# Replacements in an antibody Fv directed at a HicB family antitoxin

The target was a type II toxin-antitoxin system HicB family antitoxin from Roseococcus.

Target sequence: MTETLSYPAELTVRAEGVTIAFPDFPEVTAWGVDEGEALSKGAEVLRSALWDALNDGMILPVPSEPGERPVVSVVI

Starting Fv, numbered sequentially along each chain: VH: EVQLLESGGGLVQPGGSLRLSCAASGISDVFGGGMYWVRQAPGKGLEWIGSIYSRRRSNTYYADSAKGRFTISRDNSKNTLYLQMNSLRAEDTAVYYCARPDRRNIFAFGLWGQGTLVTVSS VL: DIQMTQSPSSLSASVGDRVTITCQASESVYSFAFAWYQQKPGKAPKLLIYRASSLESGVPSRFSGSGSGTDFTLTISSLQPEDFATYYCQQKDFWRGMRITFGGGTKVEIK

Backbone model:
């Protein structure tokens, strides 16, 4: 919660795997062979993007309402 | 080792202007975590004044008490942070510190200068 | 704007006492962006605790931090003569102008 930054994710199932994207970070995407790997890789890429934004003094977007989308939490 | 040294403080009349400098030495990553101005009026607490993240458009942020009167800038070739203070008031009398993160912890100030005193008085 | 309220504003204590200082934020803040500082007269502040509970290098283990959300605590388990100082909490936000707020300070005096 207050020890992590959390954002909703969208998973898209394809014939050859799963893509993950973040509505609040359009340029953050990843791919995995299944949902577990997509979530894991997505969290890693999200963490890197958040770290870069914070180091550059960029205001972070307020997380979108998750609805039924999974929430990805990362440690900074 | 990284060191911060403020200069430019002194006595100025109300309505006057003053430019403070903060020279950073020993720092290799001038963009990581930003550079910060914090002041402390005599007998009072710490007040954040503003910040600069100097990589791109030099994103700058100001406390409400500073907006419109103070400007933060940075000369990356000299590793020097500036605070231009205009329209000074008696309540701007304070010790002015520059500060920054000293390692990978960008949320807290491990490095502080010694401070420079600004006195705004008739 | 997030307000940071420290309690107490001052206290008197004896060497060896357990001292507890609290900081309350007007809204939830991130623990990883919460810090405690010590300041002695005529000196710049010194970082004690970052990430709410992590001890800065060179800081004695008698200092500890805890808390999350709106309520944070700095504890000195056995007060030493060199610990008589003023203590400040600090938070940083990331979504409303990168603002930084310090608490009003807690002065720890010799009894």
């Amino acid at each position: 919660m207050t020890e992590t930054l959390s954002y909703p994710a969208e998973l898209t199932v394809r014939a050859e795997g799963v893509t993950i994207a973040f509505p609040d970070f359009p340029e953050v995407t990843a791919w995995g062979v299944d949902e577990g790997e997509a979530l894991s890789k997505g969290a890693e890429v999200l963490r890197s993007a958040l770290w870069d934004a914070l180091n550059d003094g960029m205001i972070l977007p307020v997380p979108s309402e998750p609805g039924e989308r999974p929430v990805v939490s990362v440690v900074i | 080792e990284v060191q911060l040294l403020e200069s430019g403080g002194g006595l100025v009349q109300p309505g006057g202007s003053l430019r403070l400098s903060c020279a950073a030495s020993g720092i290799s990553d001038v963009f990581g975590g930003g550079m910060y101005w914090v002041r402390q009026a005599p007998g009072k607490g710490l007040e954040w004044i503003g910040s600069i993240y100097s990589r791109r458009r030099s994103n700058t942020y100001y406390a409400d008490s500073a907006k419109g009167r103070f400007t933060i800038s940075r000369d990356n070739s000299k590793n020097t942070l500036y605070l231009q203070m205009n329209s000074l008031r008696a309540e701007d009398t304070a010790v002015y510190y520059c500060a920054r993160p000293d390692r990978r912890n960008i949320f807290a100030f491990g490095l502080w200068g010694q401070g420079t005193l600004v006195t705004v008085s008739s | 704007d997030i307000q940071m309220t420290q309690s107490p504003s001052s206290l008197s204590a004896s060497v060896g006492d357990r001292v507890t200082i609290t900081c309350q934020a007007s809204e939830s803040v991130y623990s990883f962006a919460f810090a405690w500082y010590q300041q002695k007269p005529g000196k710049a502040p010194k970082l004690l605790i970052y990430r709410a509970s992590s001890l800065e290098s060179g800081v004695p283990s008698r200092f500890s931090g805890s808390g999350s959300g709106t309520d944070f605590t700095l504890t000195i388990s056995s007060l030493q003569p060199e610990d008589f100082a003023t203590y400040y909490c600090q938070q940083k936000d990331f979504w409303r102008g990168m603002r930084i707020t310090f608490g009003g300070g807690t002065k720890v005096e010799i009894k």

All structures and binding effects described here came from computation, not experiment.

## VL arginine 96 to lysine

VL Arg96, in CDR-L3, had no consistent contact with the target. With lysine there, predicted affinity decreased, and the starting design remained the running best. The mutant could not be placed reliably on the target, so no contacts were available to explain the loss.

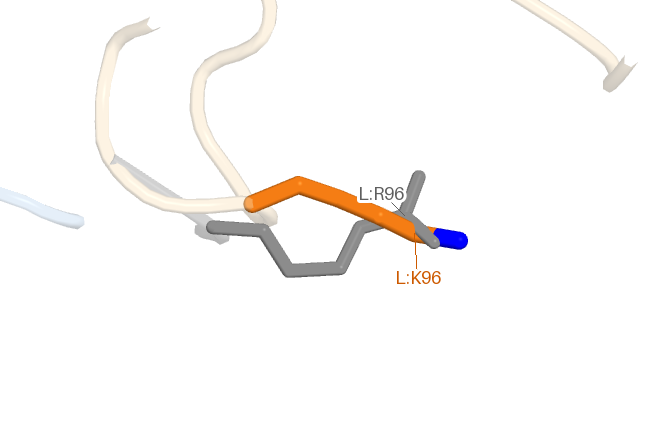
VL arginine 96 to lysine (old side chain gray, new orange), with no target residue, blue in other close-ups, near enough to draw. Here and below, any dashes link polar atoms that lie close in one sampled model; the discussion ignores those that don't recur across predictions.

## VL phenylalanine 32 to tyrosine

In CDR-L1, VL Phe32 lay against target Glu3 and Leu5. The tyrosine mutant outperformed the starting design in silico and became the running best. Its ring met target Glu3 and Val75, while VL Tyr30 gained contact with target Thr4 and a hydrogen bond to the target Ile76 backbone. VL Phe94 also reached target Leu5. The added hydroxyl may have shifted the ring, settling the loop against both ends of the target chain.

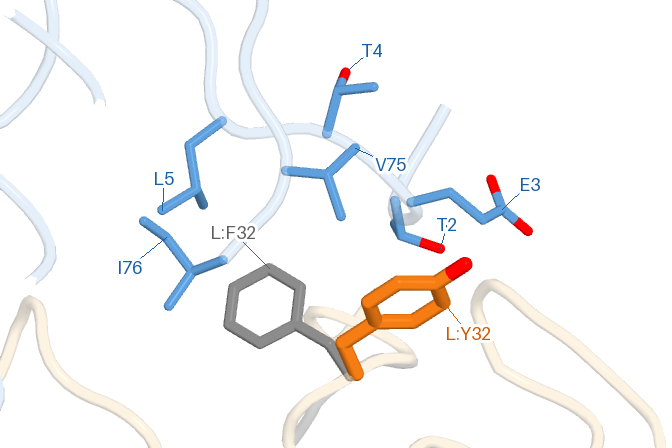
VL phenylalanine 32 to tyrosine, with target Thr2 to Leu5, Val75 and Ile76.

## VL tryptophan 95 to tyrosine

VL Trp95 of CDR-L3 covered target Leu5, Leu60 and Val62 and hydrogen-bonded to the target Pro61 backbone. Computed binding went down with tyrosine, and the mutant was set aside. The smaller ring touched target Leu60, Pro61 and Val62 but lacked the Leu5 contact and the hydrogen bond. VL Tyr30 and Ser31 also lost interactions with target Thr2, suggesting that the disturbance spread to CDR-L1 in this background.

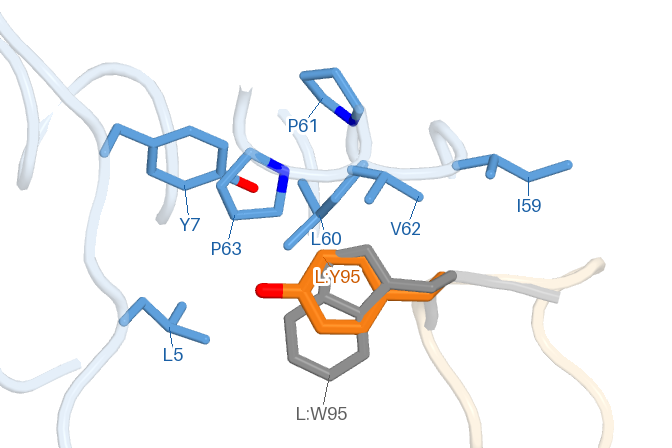
VL tryptophan 95 to tyrosine, with target Leu5, Tyr7 and Ile59 to Pro63.

## VH glycine 32 to serine and methionine 35 to leucine

In CDR-H1, VH Gly32 grazed target Asn55, and VH Met35 had no lasting target contact. Replacing both left predicted affinity about level, and the running best stood. The serine hydrogen-bonded to target Asn55, while the leucine stayed out of contact. An exposed hydrogen bond may gain little over one to water, although the two replacements could also have offset each other.

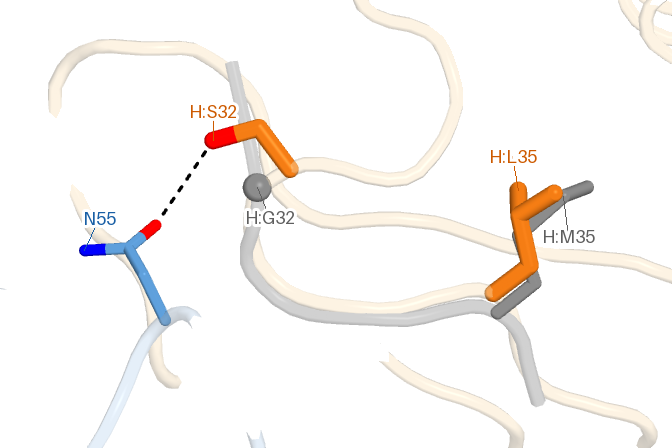
VH glycine 32 to serine and methionine 35 to leucine, with target Asn55.

## VL tyrosine 30 to arginine

VL Tyr30 of CDR-L1 lay along target Thr2 to Leu5 and hydrogen-bonded to the target Ile76 backbone. The modelled interface deteriorated with arginine, which was not kept. It only brushed target Glu3 and Thr4. VL Ser31 traded its backbone bond with target Thr2 for bonds to Glu3, and VL Tyr32 moved from target Val75 to Leu5. A flexible, charged chain apparently could not replace the flat ring.

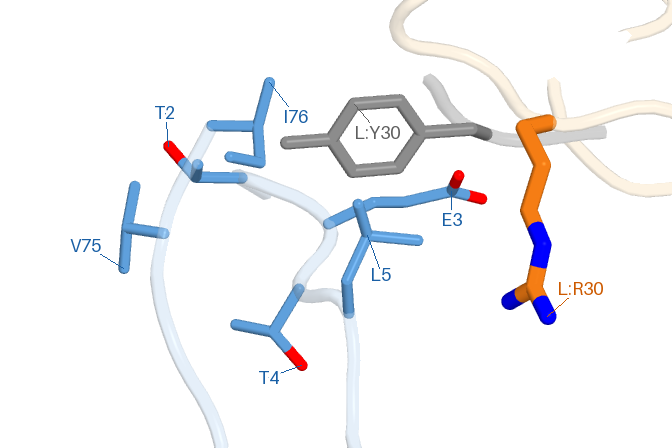
VL tyrosine 30 to arginine, with target Thr2 to Leu5, Val75 and Ile76.

## VH glycine 33 to glutamine

VH Gly33, in CDR-H1, hydrogen-bonded to target Asn55 through its backbone. Computed binding hardly moved with glutamine, so glycine stayed. The new residue made only glancing contact with target Asn55, and VL Met98 gained contact with target Leu54. Either the backbone bonds contributed little or the new packing compensated.

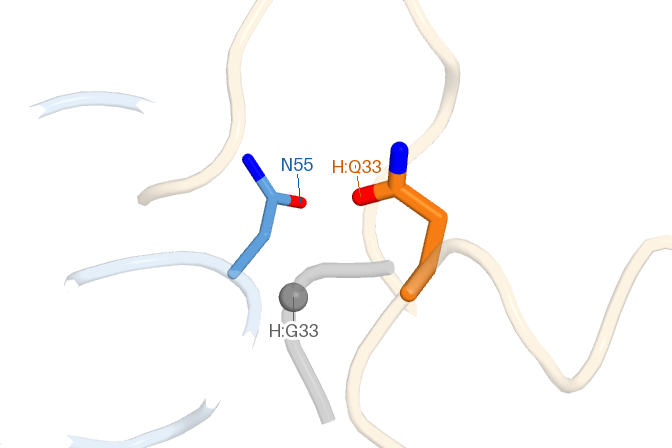
VH glycine 33 to glutamine, with target Asn55.

## VL tyrosine 30 to leucine

This replacement removed the VL Tyr30 ring that linked target Thr2 to Leu5 with Ile76. Predicted affinity decreased sharply, and tyrosine was retained. No dependable model of the complex emerged. Hydrophobicity alone seemed insufficient, perhaps because leucine has neither a flat face nor a polar tip.

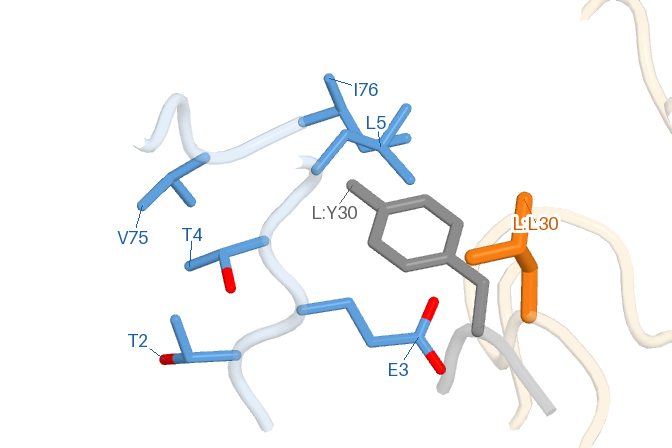
VL tyrosine 30 to leucine, with target Thr2 to Leu5, Val75 and Ile76.

## VL tyrosine 30 to histidine

Histidine next took the place of VL Tyr30 between the target's two termini. The mutant roughly matched the running best in silico and was not carried forward. Histidine touched target Leu5 and hydrogen-bonded to the target Thr4 backbone. VL Tyr32 gained bonds to the backbones of target Glu3 and Ile76, although some neighbouring contacts were lost. A polar aromatic ring seemed able to support an alternative arrangement.

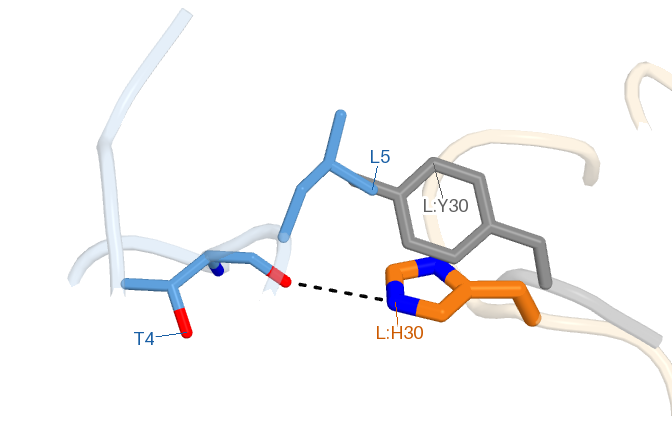
VL tyrosine 30 to histidine, with target Thr4 and Leu5 and the old binder superimposed on the new pose.

## VH glycine 33 to lysine and VL serine 31 to leucine

VH Gly33 hydrogen-bonded to target Asn55, while VL Ser31 of CDR-L1 held target Thr2 through both backbone and side chain. Computed binding went down for the pair, and neither was kept. Lysine only skimmed target Asn55. Leucine preserved the backbone bond and touched target Glu3, but lacked the serine hydroxyl. Lost hydrogen bonds at either site could have contributed.

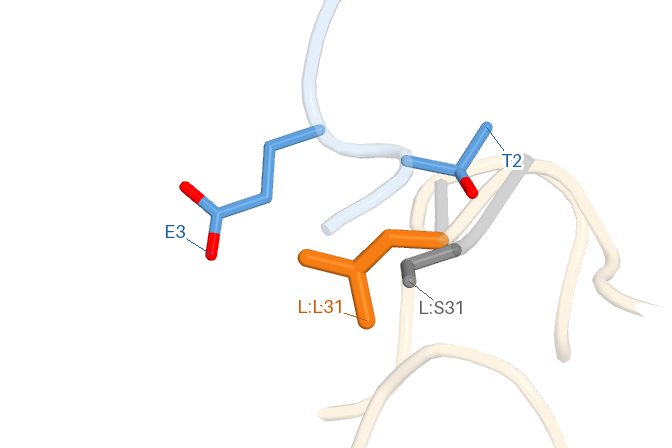
VL serine 31 to leucine, with target Thr2 and Glu3.

## VH arginine 104 to aspartate

VH Arg104, in CDR-H3, made no persistent target contact. With aspartate, predicted affinity increased greatly, giving a new running best. The aspartate merely brushed target Trp51, and VL Met98 lost contact with target Met58, so the contacts did not explain the gain. The charge reversal may have altered loop conformation or longer-range electrostatics.

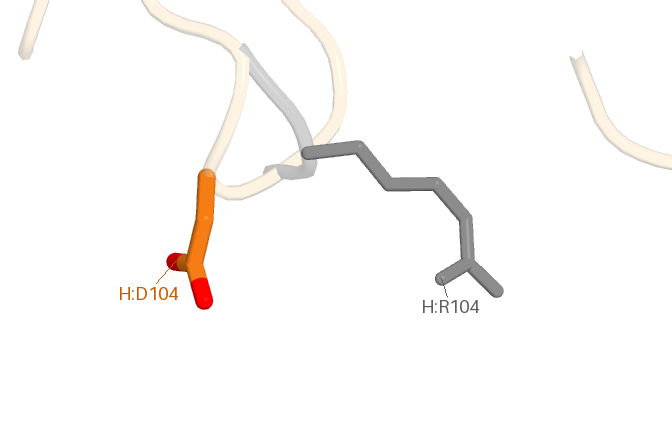
VH arginine 104 to aspartate, with no target residue near enough to draw.

## VH glycine 33 to arginine

In the new running best, the VH Gly33 backbone still bonded to target Asn55. Arginine left computed binding essentially unchanged and was not adopted. It rested against target Trp51, the VH Gly32 backbone took up a bond to target Asn55, and VL Met98 reached target Leu54 and Met58. The interface appeared to exchange contacts of similar worth.

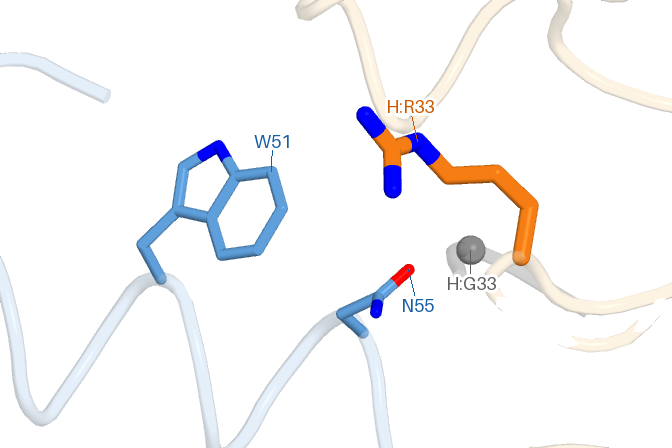
VH glycine 33 to arginine, with target Trp51 and Asn55 and the old binder superimposed on the new pose.

## VL phenylalanine 94 to glutamine

VL Phe94 of CDR-L3 sat among target Leu5, Leu54 and Leu60 and shared a backbone hydrogen bond with the last. The glutamine mutant underperformed severely in silico and was discarded. Its placement on the target was uncertain, but a polar amide was probably a poor partner for this leucine cluster.

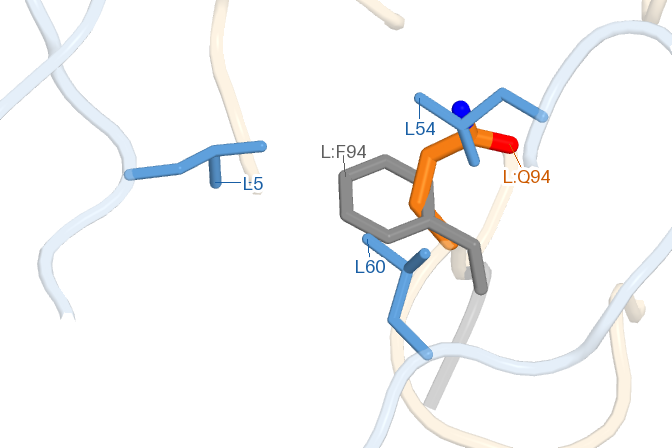
VL phenylalanine 94 to glutamine, superimposed on the earlier design's pose, with target Leu5, Leu54 and Leu60.

## VH glycine 32 to serine and VL tryptophan 95 to tyrosine

VH Gly32 lightly touched target Asn55, and VL Trp95 covered target Leu5, Leu60 and Val62. With both replaced, the modelled interface improved, and this mutant became the running best. Serine hydrogen-bonded to target Asn55, and tyrosine lay along target Leu60 to Pro63.

Neither replacement had produced a gain in its earlier mutant, and neither could be credited alone. In this background, which included VH Asp104, the tryptophan had no bond to target Pro61 to lose, the tyrosine reached target Pro63, and the contacts with target Thr2 survived. These differences may have explained the changed outcome.

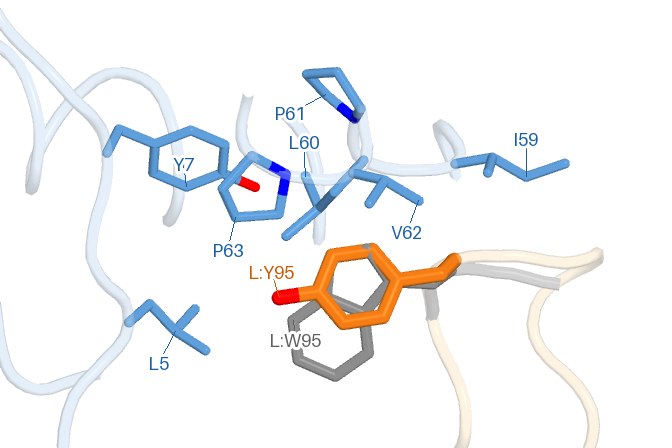
VL tryptophan 95 to tyrosine, with target Leu5, Tyr7 and Ile59 to Pro63.

## VH arginine 57 to asparagine

VH Arg57, in CDR-H2, had no stable contact with the target. Predicted affinity was about the same with asparagine, and the running best stood. Asparagine found no partner either, consistent with a position that contributed little.

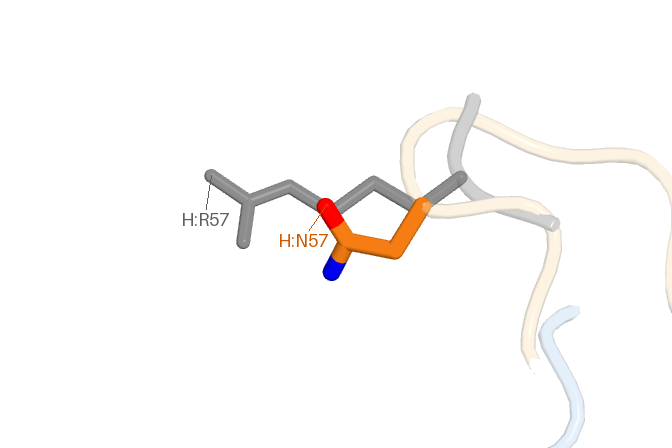
VH arginine 57 to asparagine, with no target residue near enough to draw.

## VL serine 31 to leucine and glycine 97 to glutamine

VL Ser31 hydrogen-bonded to target Thr2, and VL Gly97 of CDR-L3 grazed target Ile59. The modelled interface deteriorated, and both replacements were dropped. Leucine again kept only the backbone bond and touched target Glu3, while glutamine remained marginal. VL Tyr32, Gly69 and Tyr95 lost contacts with target Glu3, Thr2 and Pro63, respectively. Both mutants carrying this leucine had fared worse, which suggested a role for the serine hydroxyl without isolating it.

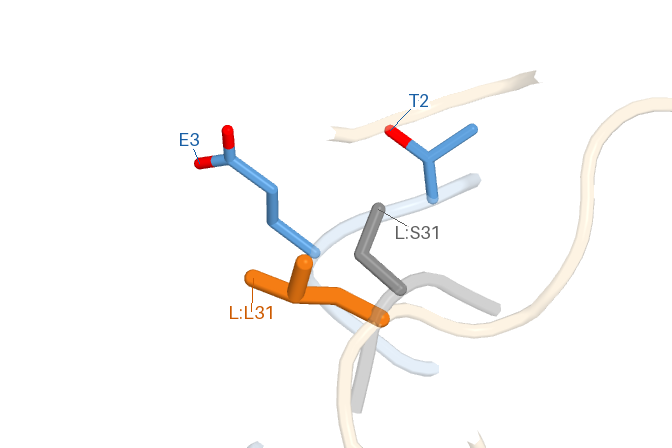
VL serine 31 to leucine, with target Thr2 and Glu3.

## VH phenylalanine 107 to tyrosine

VH Phe107 of CDR-H3 pressed against target Leu54 and Ile76. Computed binding went down steeply with tyrosine, so phenylalanine stayed. The ring kept the same partners, leaving the loss unexplained by contacts. The hydroxyl may have been buried in a nonpolar site without a compensating hydrogen bond.

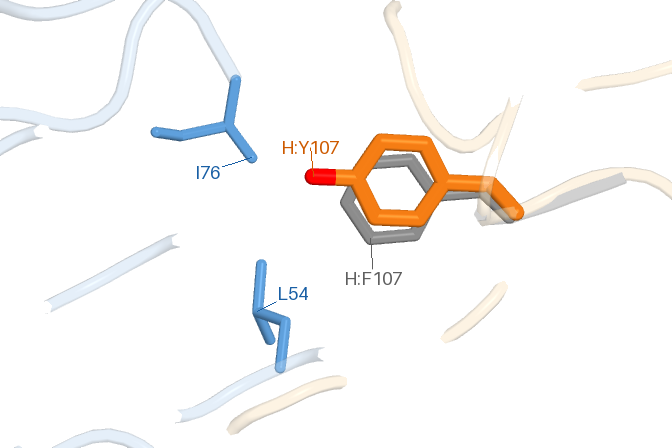
VH phenylalanine 107 to tyrosine, with target Leu54 and Ile76.

## VL arginine 96 to leucine

VL Arg96 now made faint contact with target Ile59. The leucine mutant underperformed in silico and was set aside. Its contact was equally faint and offered no explanation. Since lysine had also fared worse, arginine may have supported the loop in a way that neither charge nor bulk alone reproduced.

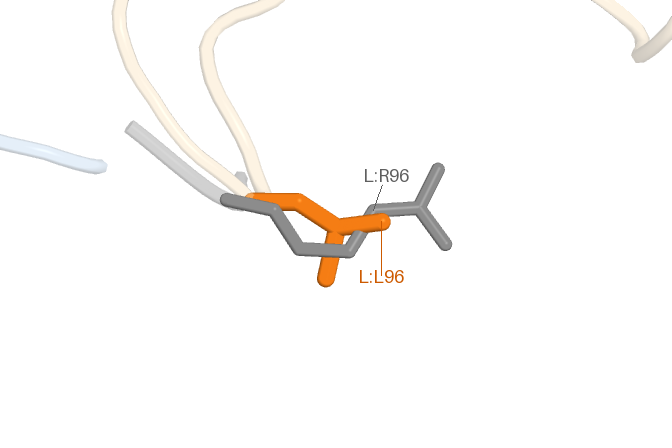
VL arginine 96 to leucine, with no target residue near enough to draw.

## VH isoleucine 106 to leucine and VL tyrosine 30 to histidine

VH Ile106 of CDR-H3 contacted target Trp51 and Leu54. VL Tyr30 spanned target Thr2 to Leu5 and Ile76, bonding to the Glu3 and Ile76 backbones. Predicted affinity decreased greatly with the pair, and the running best was retained. Leucine kept the old partners and added target Asn55, while histidine engaged only target Thr4 and Leu5. VL Tyr32 gained contacts, but VH Phe107 lost target Ile76, VH Tyr61 lost target Ile59, and VL Ser31 lost its backbone bond to target Thr2. Histidine had been neutral in an earlier background, so the leucine, the combination or the changed background could have been responsible.

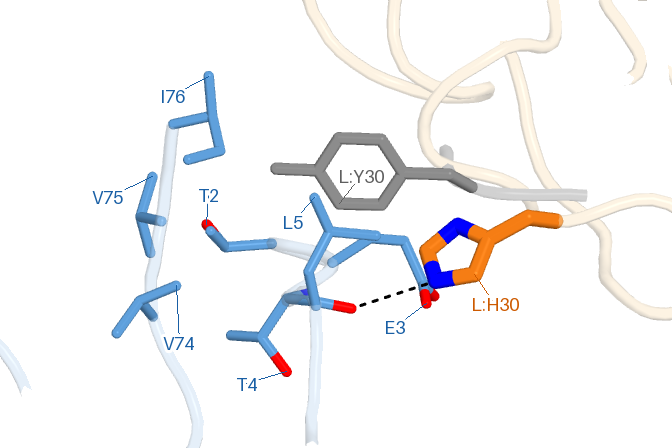
VL tyrosine 30 to histidine, with target Thr2 to Leu5 and Val74 to Ile76.

## The final design and what the predictions favored

The best design overall combined VH glycine 32 to serine, VH arginine 104 to aspartate, VL phenylalanine 32 to tyrosine and VL tryptophan 95 to tyrosine. It far outperformed the starting Fv in silico, and its interface was modelled with confidence.

Final sequence: VH: EVQLLESGGGLVQPGGSLRLSCAASGISDVFSGGMYWVRQAPGKGLEWIGSIYSRRRSNTYYADSAKGRFTISRDNSKNTLYLQMNSLRAEDTAVYYCARPDRDNIFAFGLWGQGTLVTVSS VL: DIQMTQSPSSLSASVGDRVTITCQASESVYSYAFAWYQQKPGKAPKLLIYRASSLESGVPSRFSGSGSGTDFTLTISSLQPEDFATYYCQQKDFYRGMRITFGGGTKVEIK

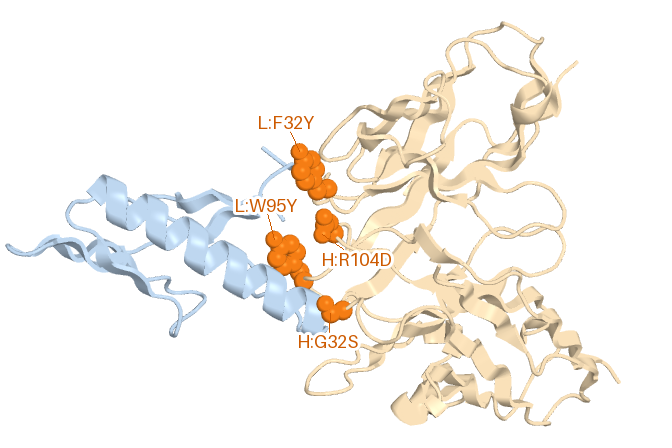
The whole final complex, with the target pale blue, the binder pale orange and side chains that differ from the start as orange spheres.

The predictions favored nonpolar side chains against the target surface formed by Leu5, Trp51, Leu54, Leu60 and Ile76, supplied by VL Phe94, VH Phe107 and VH Ile106. At the target's termini they favored rings able to hydrogen-bond, VL Tyr30 and Tyr32, probably with a small hydroxyl-bearing residue at VL 31. VL Tyr95 covered target Leu60 to Pro63, but was favored only in the design that also held VH Ser32 and Asp104. VH Tyr53, Arg55, Asn59 and Tyr61 and VL Met98 engaged the target between Asp52 and Ile59, with VH Arg55 forming salt bridges, although none of them was varied.

Aspartate at VH 104 and arginine at VL 96 were preferred despite scant contact, whereas VH 33 and VH 57 tolerated the single replacements tried. The predictions argued most strongly against adding polar groups at VL 94 or VH 107 and against giving up the aromatic ring at VL 30.